Side-chain requirements of a nanobody against a Flavobacteriaceae SAP domain-containing protein

The starting design is a 112-residue nanobody that sits against a SAP domain-containing protein from Flavobacteriaceae, using all three CDR loops and part of its framework. Every structure and outcome described here is a computed view of the interface, not a laboratory measurement.

Target sequence: MNKVYKYQTDFDQIKNICNCPQSEYFEYSEKESFRFVFSDNAHPNNFLPPAKINPKRFLSKSELERCEALGLSMYGKKSGAIDKFNDLIATFKNFKKVIGTHIAIGIIEKEDGHITDEDEITHFDMYEFKDIDLSKKFNIIEEL

Starting nanobody: EVQLVESGGGLVQAGGSLRLSCVASGIKRPSHWQAWYRQPPGNERDWVATIYGWIEFYADSVKGRFTVSRDNAKNTLYLQMNSLEPEDTATYYCWDFSRLIWGQGTLVTVSS

Here is the predicted structure of the unmutated complex.
């Protein structure tokens, strides 16, 4: 079944790499996921990837980097997200203005998009399919 | 196995510039979170600059003089150091927060 990504137009402009967004995605049925968000659930940046928040930043980047910046950053465990955030804010409290002020939890399903493997601190990227609204699937659970 | 190798250090006069590189090998995909730290002689390791996702952060002591960047196609993290001062003398380390590993370090000496 050929799925259409939410940002398929952006992916279509990335012509010279074969792994965009990924040729191998992590198979899953449902995945409990955590994401840094701002306090207003309707905040426009809560579920936008970096390349959509700041498109001009990526105009001079390589195709690989533009591809990566169309993913949403998420964590597989709340502790991974909290520990990562705490390391950042221990140095600069204003990180909250850029990254987020809260943690939200959601359960993503295979019909919502493709995901990468987790790294050592449970970070992964998600590439949404067309017509998915993740803001309806995530709920704020904690202020940072 | 994943390895980080820094390069570009050396001796430079005050006011000069250097560009450090940190090349990652053995990785399957680019790291989300990377940083530069430095350890002055006889002192603790201090944070210098961070890239988290696509956002750069700097220690106050280097703001305006240093620029962190990366090229994920080359698996390379950079630190452009301008207007160097003797207080910038240190061994500079790259740190990969996504993989929890350090590089070996590269020495920068700034003479007056």
């Amino acid at each position: 079944m050929n799925k259409v990504y939410k940002y398929q137009t952006d992916f279509d402009q990335i012509k010279n790499i074969c792994n965009c967004p990924q040729s191998e995605y992590f198979e899953y049925s449902e995945k409990e996921s955590f994401r840094f968000v701002f306090s207003d659930n309707a905040h426009p940046n809560n579920f936008l990837p970096p390349a959509k928040i700041n498109p001009k930043r990526f105009l001079s980047k390589s195709e690989l980097e533009r591809c990566e910046a169309l993913g949403l950053s998420m964590y597989g465990k709340k502790s991974g997200a909290i520990d990562k955030f705490n390391d950042l804010i221990a140095t600069f409290k204003n990180f909250k203005k850029v990254i987020g002020t809260h943690i939200a939890i959601g359960i993503i399903e295979k019909e919502d998009g493709h995901i990468t493997d987790e790294d050592e601190i449970t970070h992964f990227d998600m590439y949404e399919f067309k017509d998915i609204d993740l803001s309806k699937k995530f709920n704020i659970i904690e202020e940072l | 196995e994943v390895q980080l190798v820094e390069s570009g250090g050396g001796l430079v006069q005050a006011g000069g510039s250097l560009r450090l590189s940190c090349v990652a090998s053995g990785i399957k995909r680019p790291s989300h979170w990377q940083a530069w730290y430095r350890q002055p002689p006889g002192n603790e390791r201090d944070w210098v600059a961070t890239i988290y996702g696509w956002i750069e952060f700097y220690a106050d002591s280097v703001k305006g003089r240093f620029t962190v960047s990366r090229d994920n196609a080359k698996n390379t993290l950079y630190l452009q150091m301008n207007s160097l001062e003797p207080e910038d003398t240190a061994t500079y380390y790259c740190w990969d927060f996504s993989r929890l590993i350090w590089g070996q370090g590269t020495l920068v000496t700034v003479s007056s």

Residues are numbered sequentially along each chain, not by an antibody scheme. In the binder's CDR1, Arg29 pairs with target Asp125, His32 rests on target His123, and Trp33 lies against target Lys84, Asp87 and Leu88. CDR2 sets Tyr52, Trp54, Ile55 and Phe57 on a surface of mixed nonpolar and charged residues, while Ser98 of CDR3 meets the target's acidic loop at Asp119 and Glu120. Each step makes a mutation in the best design so far, called the template.

In the first step, W54D renders the binder less potent in its predicted binding. Trp54 spreads its indole over target Pro50, Phe58, Glu65, Glu68 and Ala69. Aspartate keeps only Phe58 from this patch, and although it forms a salt bridge with target Arg57, the charge pair apparently cannot repay the lost packing.

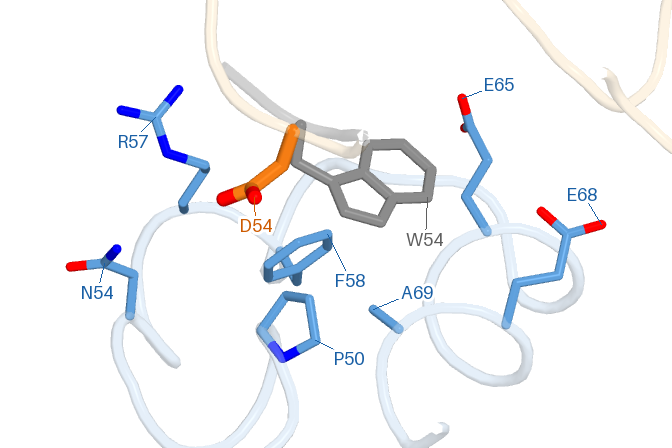
W54D, with the old side chain in gray, the new one in orange and target residues, including Pro50, Arg57, Phe58 and Glu68, in blue. Here and below, any dashes link polar atoms that lie close in one sampled model; the text goes by what most predictions agree on, which may be fewer bonds.

For the Y52R variant, the computed strength of binding shrinks sharply. The binder's Tyr52 hydrogen bonds to target Tyr75 and leans on Leu88 and Ile99, whereas the arginine variant cannot be placed reliably. A flexible, charged chain is probably a poor substitute for a ring that serves polar and nonpolar neighbours at once.

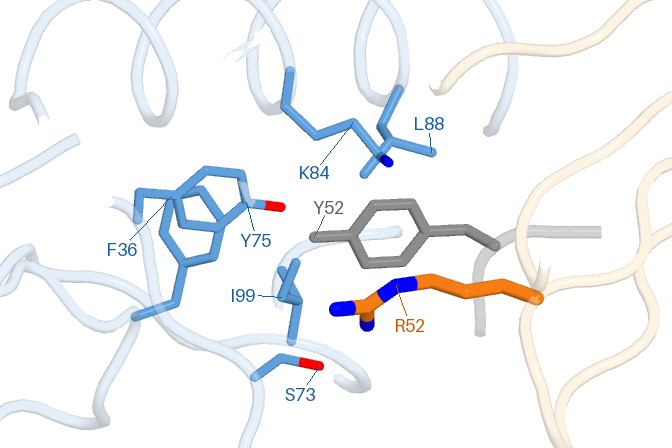
Y52R among target Phe36, Tyr75, Lys84, Leu88 and Ile99.

If W54T is engineered into the binder, the target is expected to find it a far looser partner. No dependable binding arrangement emerges. Threonine is short and branched, and it presumably cannot span the patch that tryptophan covers between target Pro50 and Ala69.

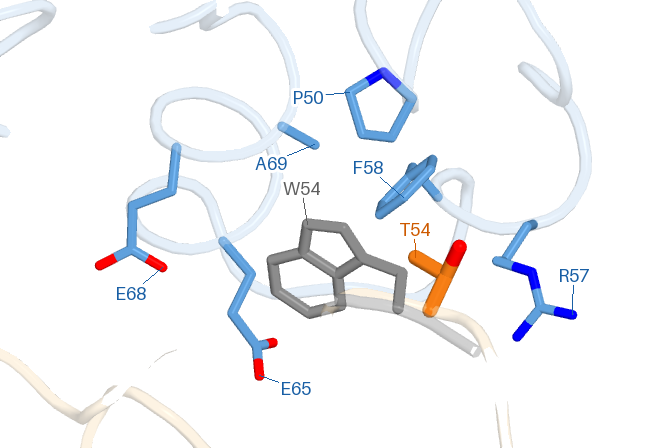
W54T laid onto the earlier design's pose, beside target Pro50, Phe58, Glu65 and Ala69.

Introducing R29N lowers the predicted affinity. Arg29 forms a salt bridge with target Asp125 and a hydrogen bond to the backbone of Asp117, while asparagine finds no lasting contact. The backbone hydrogen bond from binder Ser98 to target Glu120 also goes, although binder Arg99 now pairs with that glutamate. This acidic region seems to reward the reach and positive charge of arginine at position 29.

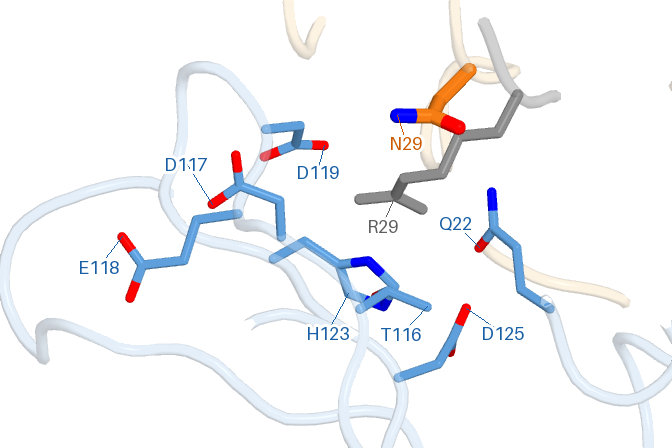
R29N near target Asp117, Asp119, His123 and Asp125.

Should W54L be adopted, the target is predicted to be held more weakly. Leucine preserves the contacts with target Phe58, Glu65, Glu68 and Ala69, but loses Pro50 and the backbone hydrogen bond to Arg57. Nearby, binder Asn72 loses its hydrogen bond to target Glu68, while binder Glu56 gains a salt bridge with target Lys61. Being nonpolar appears insufficient here without the breadth of the indole.

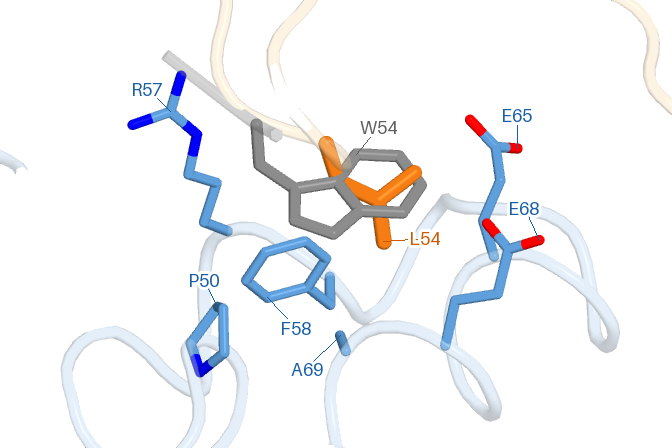
W54L against target Pro50, Arg57, Phe58, Glu65 and Glu68.

Variant R99N behaves as an improved binder in the prediction and replaces the starting design as the template. Both arginine and asparagine at this CDR3 position only graze target Glu120, so the direct contacts do not explain the gain. Elsewhere, binder Leu100 settles on target Glu120 and Ile121, and binder Ile55 reaches target Ile99, which suggests an indirect effect on how the loops sit.

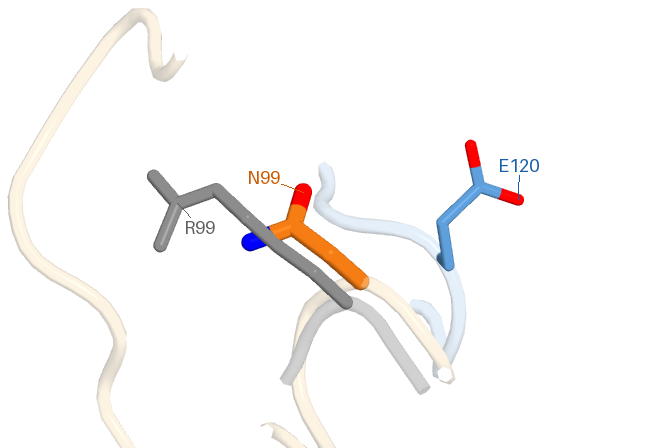
R99N beside target Glu120.

On the new template, F57I renders the binder far less potent in its modelled binding. Phe57 of CDR2 nestles among target Phe92, Asn94, Phe95 and Val98, and with isoleucine the placement of the nanobody becomes uncertain. This partly aromatic surface likely suits a flat ring better than a smaller, branched chain.

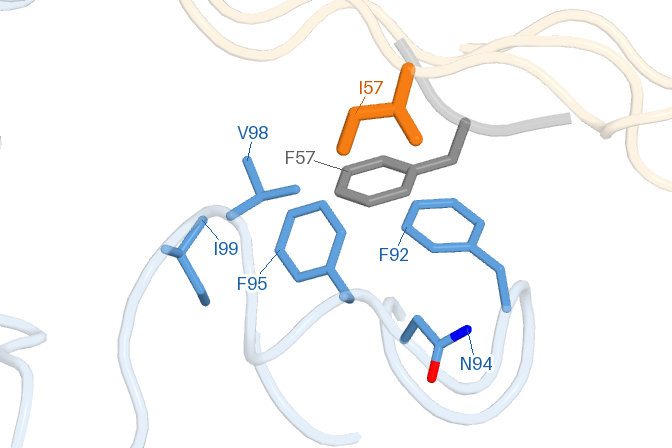
F57I with target Phe92, Asn94, Phe95 and Val98.

For the H32V variant, the predicted strength of binding shrinks. In the template, His32 both lies against target His123 and hydrogen bonds to it. Valine retains the packing but cannot make the bond, and binder Ser98 loses its packing against target Asp119. Either loss may contribute.

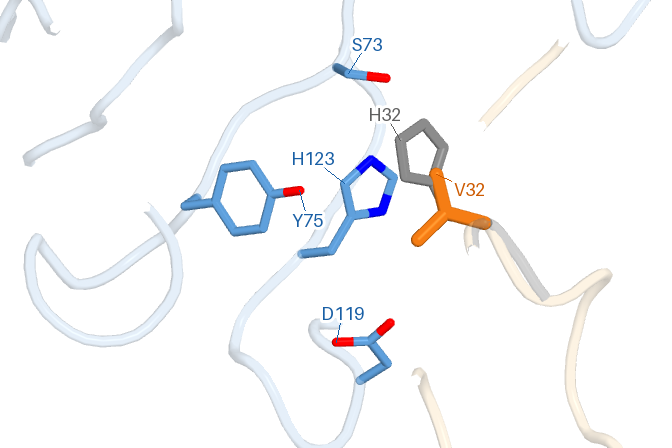
H32V near target Ser73, Tyr75, Asp119 and His123.

If H32D is engineered in, the target is expected to find the binder a much looser partner. The histidine pairing is gone, and no trustworthy pose takes its place. Aspartate lacks the ring and brings negative charge toward an already acidic region, a plausible extra cost.

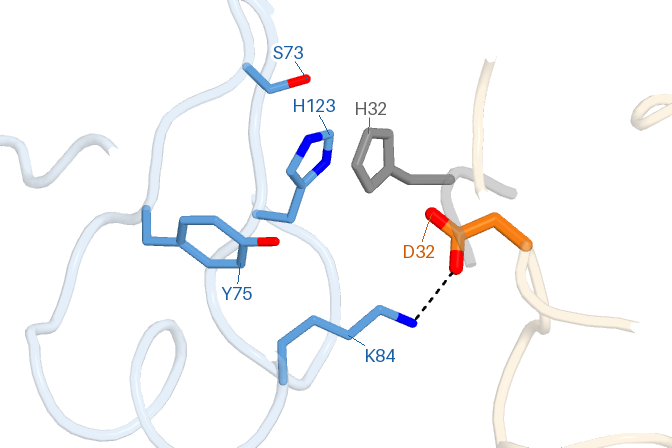
H32D with target Ser73, Tyr75, Lys84 and His123.

Introducing H32Q greatly lowers the computed affinity, leaving the complex without a well-defined arrangement. Glutamine can donate and accept hydrogen bonds much as histidine does, so that ability alone seems inadequate for engaging target His123.

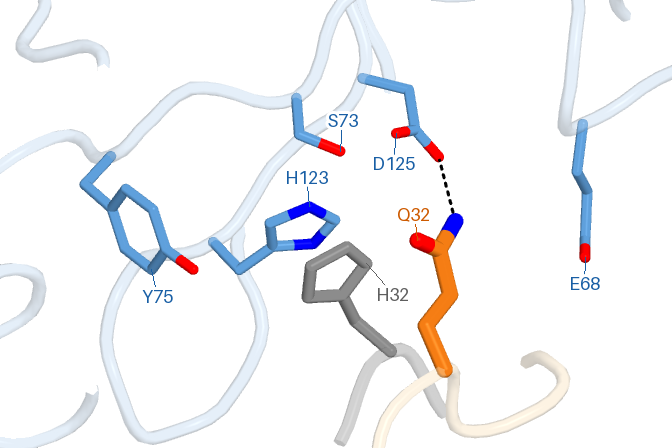
H32Q amid target Glu68, Tyr75, His123 and Asp125.

Should H32T be adopted, the target is predicted to be held far more weakly. Threonine offers a hydroxyl in place of the ring that meets target His123, but the variant cannot be positioned with confidence. The contacts do not explain why it fares worse than the similarly shaped valine.

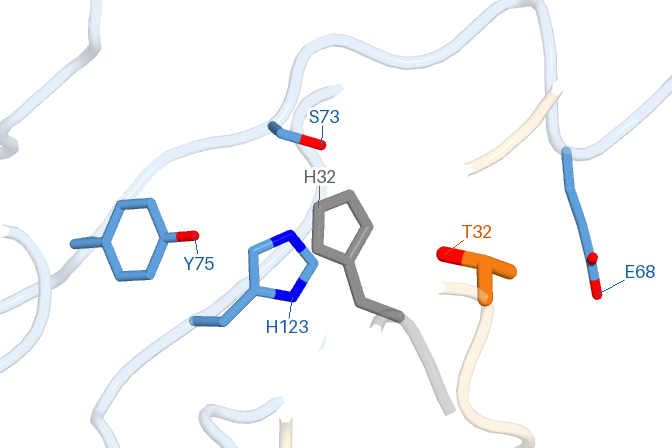
H32T beside target Glu68, Ser73, Tyr75 and His123.

Variant W54D, now made on the template carrying R99N, behaves as a severely compromised binder in the prediction. The tryptophan's broad contact around target Phe58 is again removed, and this time no credible pose remains. The direction agrees with the first step, while the larger penalty suggests that the cost of a mutation can depend on its background.

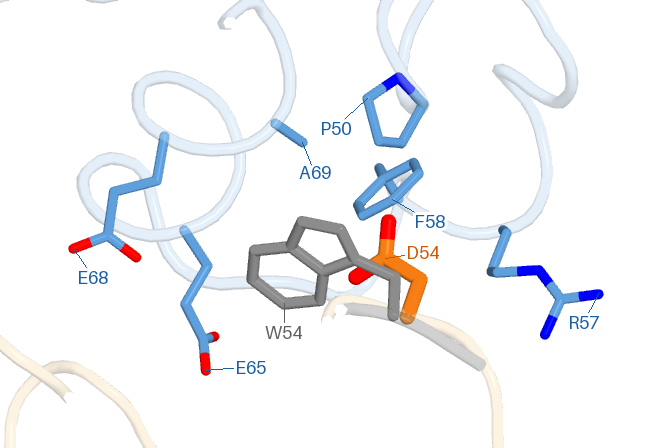
W54D laid onto the earlier design's pose, with target Pro50, Arg57, Phe58 and Glu68.

H32L renders the binder much less potent in its predicted binding. Leucine approaches histidine in bulk, but its side chain is neither flat nor able to hydrogen bond to target His123, and the variant has no reliable placement. Filling the space does not appear to be enough.

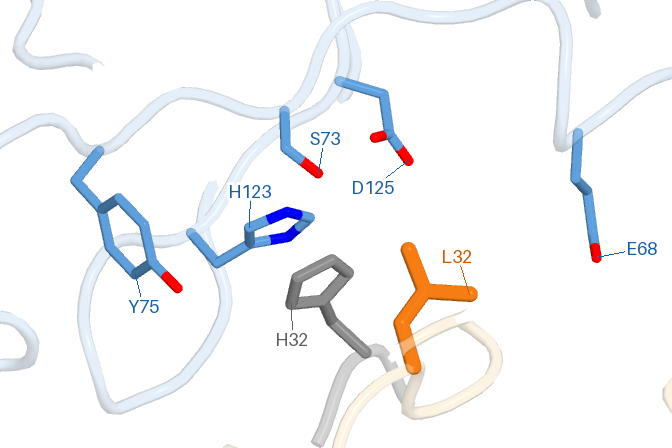
H32L overlaid on the earlier design's pose, near target Ser73, Tyr75, His123 and Asp125.

For the H32N variant, the modelled strength of binding falls steeply, and the pose is again unresolved. Asparagine mimics part of histidine's polar edge without its ring. Taken together, the replacements suggest that target His123 is best met by ring shape and hydrogen bonding in the same side chain.

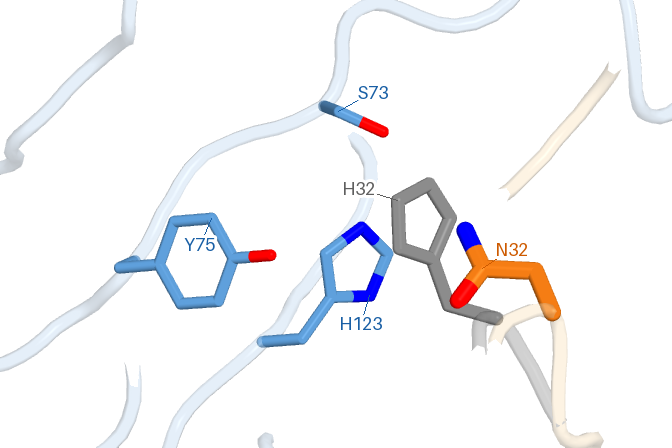
H32N laid onto the earlier design's pose, beside target Ser73, Tyr75 and His123.

If S98G is engineered in, the target is expected to find the binder an essentially unchanged partner. Glycine gives up the serine's hydrogen bond and packing with target Asp119 but preserves the main-chain hydrogen bond with Glu120. The backbone may therefore matter more than the side chain here. The template keeps Ser98.

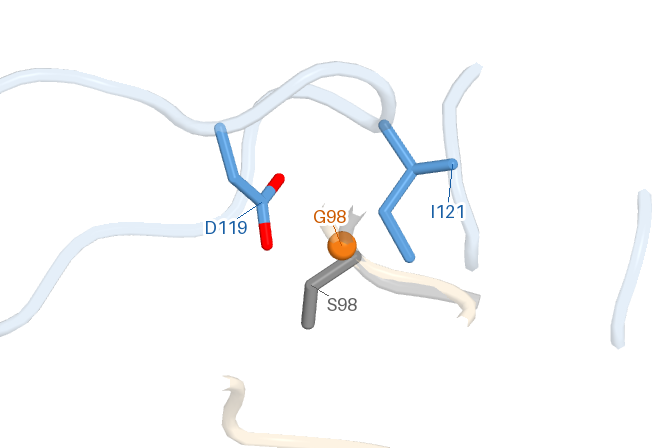
S98G next to target Asp119 and Ile121.

Introducing I55E raises the predicted affinity, and the mutation joins R99N in the template. Ile55 of CDR2 touches target Val98 and Ile99, and glutamate keeps both contacts while adding a salt bridge to target Arg57. Its methylene groups presumably supply the packing as its carboxylate reaches the charge. Unlike aspartate at position 54, it gains this partner without giving up its existing neighbours.

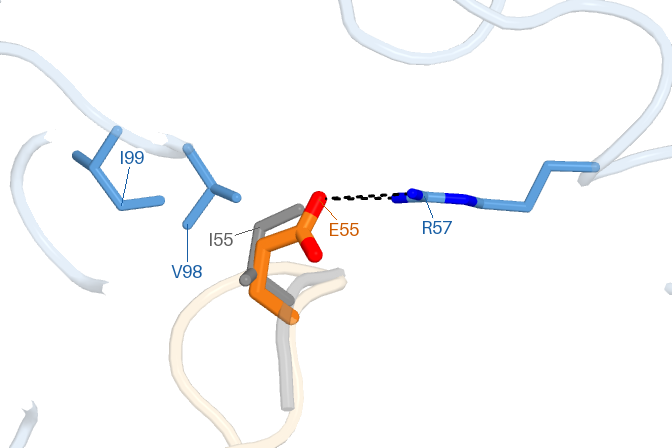
I55E with target Arg57, Val98 and Ile99.

With W33E adopted, the target is predicted to be held more tightly, and this mutation is also carried forward. In the template, Trp33 of CDR1 contacts target Lys84, Leu88 and Ile121. Glutamate keeps only Lys84, but now forms a salt bridge with it. Binder Trp47 gains contact with target Leu88, and binder Tyr52 with target Phe36, while binder Thr50 and Phe57 leave target Phe92 and binder Asp60 loses its salt bridge to target Lys93. The new charge pair, perhaps helped by this repacking, seems to outweigh the losses.

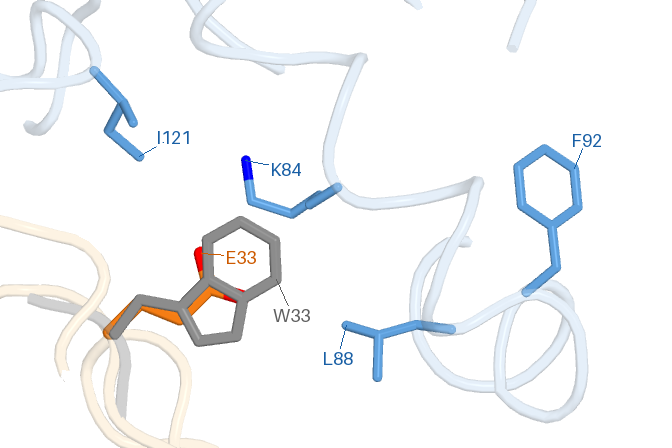
W33E among target Lys84, Leu88, Phe92 and Ile121.

The best design overall is W33E+I55E+R99N. It is predicted to bind far better than the starting nanobody, and its interface is modelled with confidence.

Final nanobody: EVQLVESGGGLVQAGGSLRLSCVASGIKRPSHEQAWYRQPPGNERDWVATIYGWEEFYADSVKGRFTVSRDNAKNTLYLQMNSLEPEDTATYYCWDFSNLIWGQGTLVTVSS

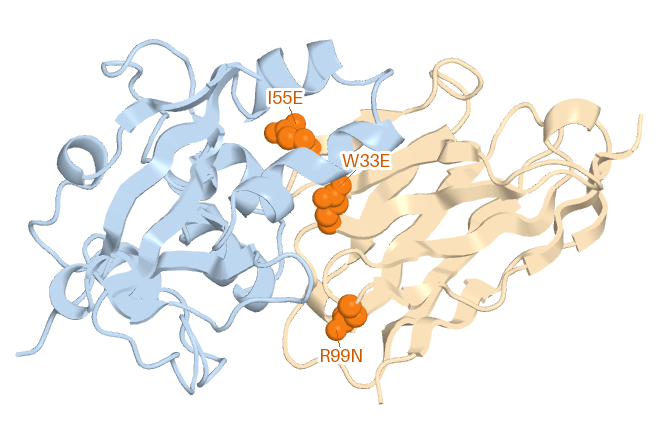
The whole final complex, with the target in pale blue, the binder in pale orange and the side chains changed by W33E+I55E+R99N as orange spheres.

Against this target, the predictions favor a binder that keeps three aromatic residues in CDR2: Trp54 over target Pro50 and Phe58, Tyr52 bonded to target Tyr75, and Phe57 against target Phe95 and Val98. In CDR1 they favor His32 opposite target His123, where none of the replacements tried does as well. Around these rings they reward complementary charge, with binder Arg29 facing target Asp117 and Asp125, Glu33 facing target Lys84, and Glu55 facing target Arg57. In CDR3, asparagine is preferred to arginine at position 99, and position 98 accepts serine or glycine, both of which keep the backbone bond to target Glu120.

The changes to avoid, by the same predictions, are shrinking Trp54, exchanging the rings at binder positions 32, 52 and 57 for open chains, and removing the long, positive side chain at position 29. An acidic residue is favored where it can reach a basic target residue while the surrounding packing is kept or taken up by neighbours, and disfavored where it leaves a broad patch uncovered.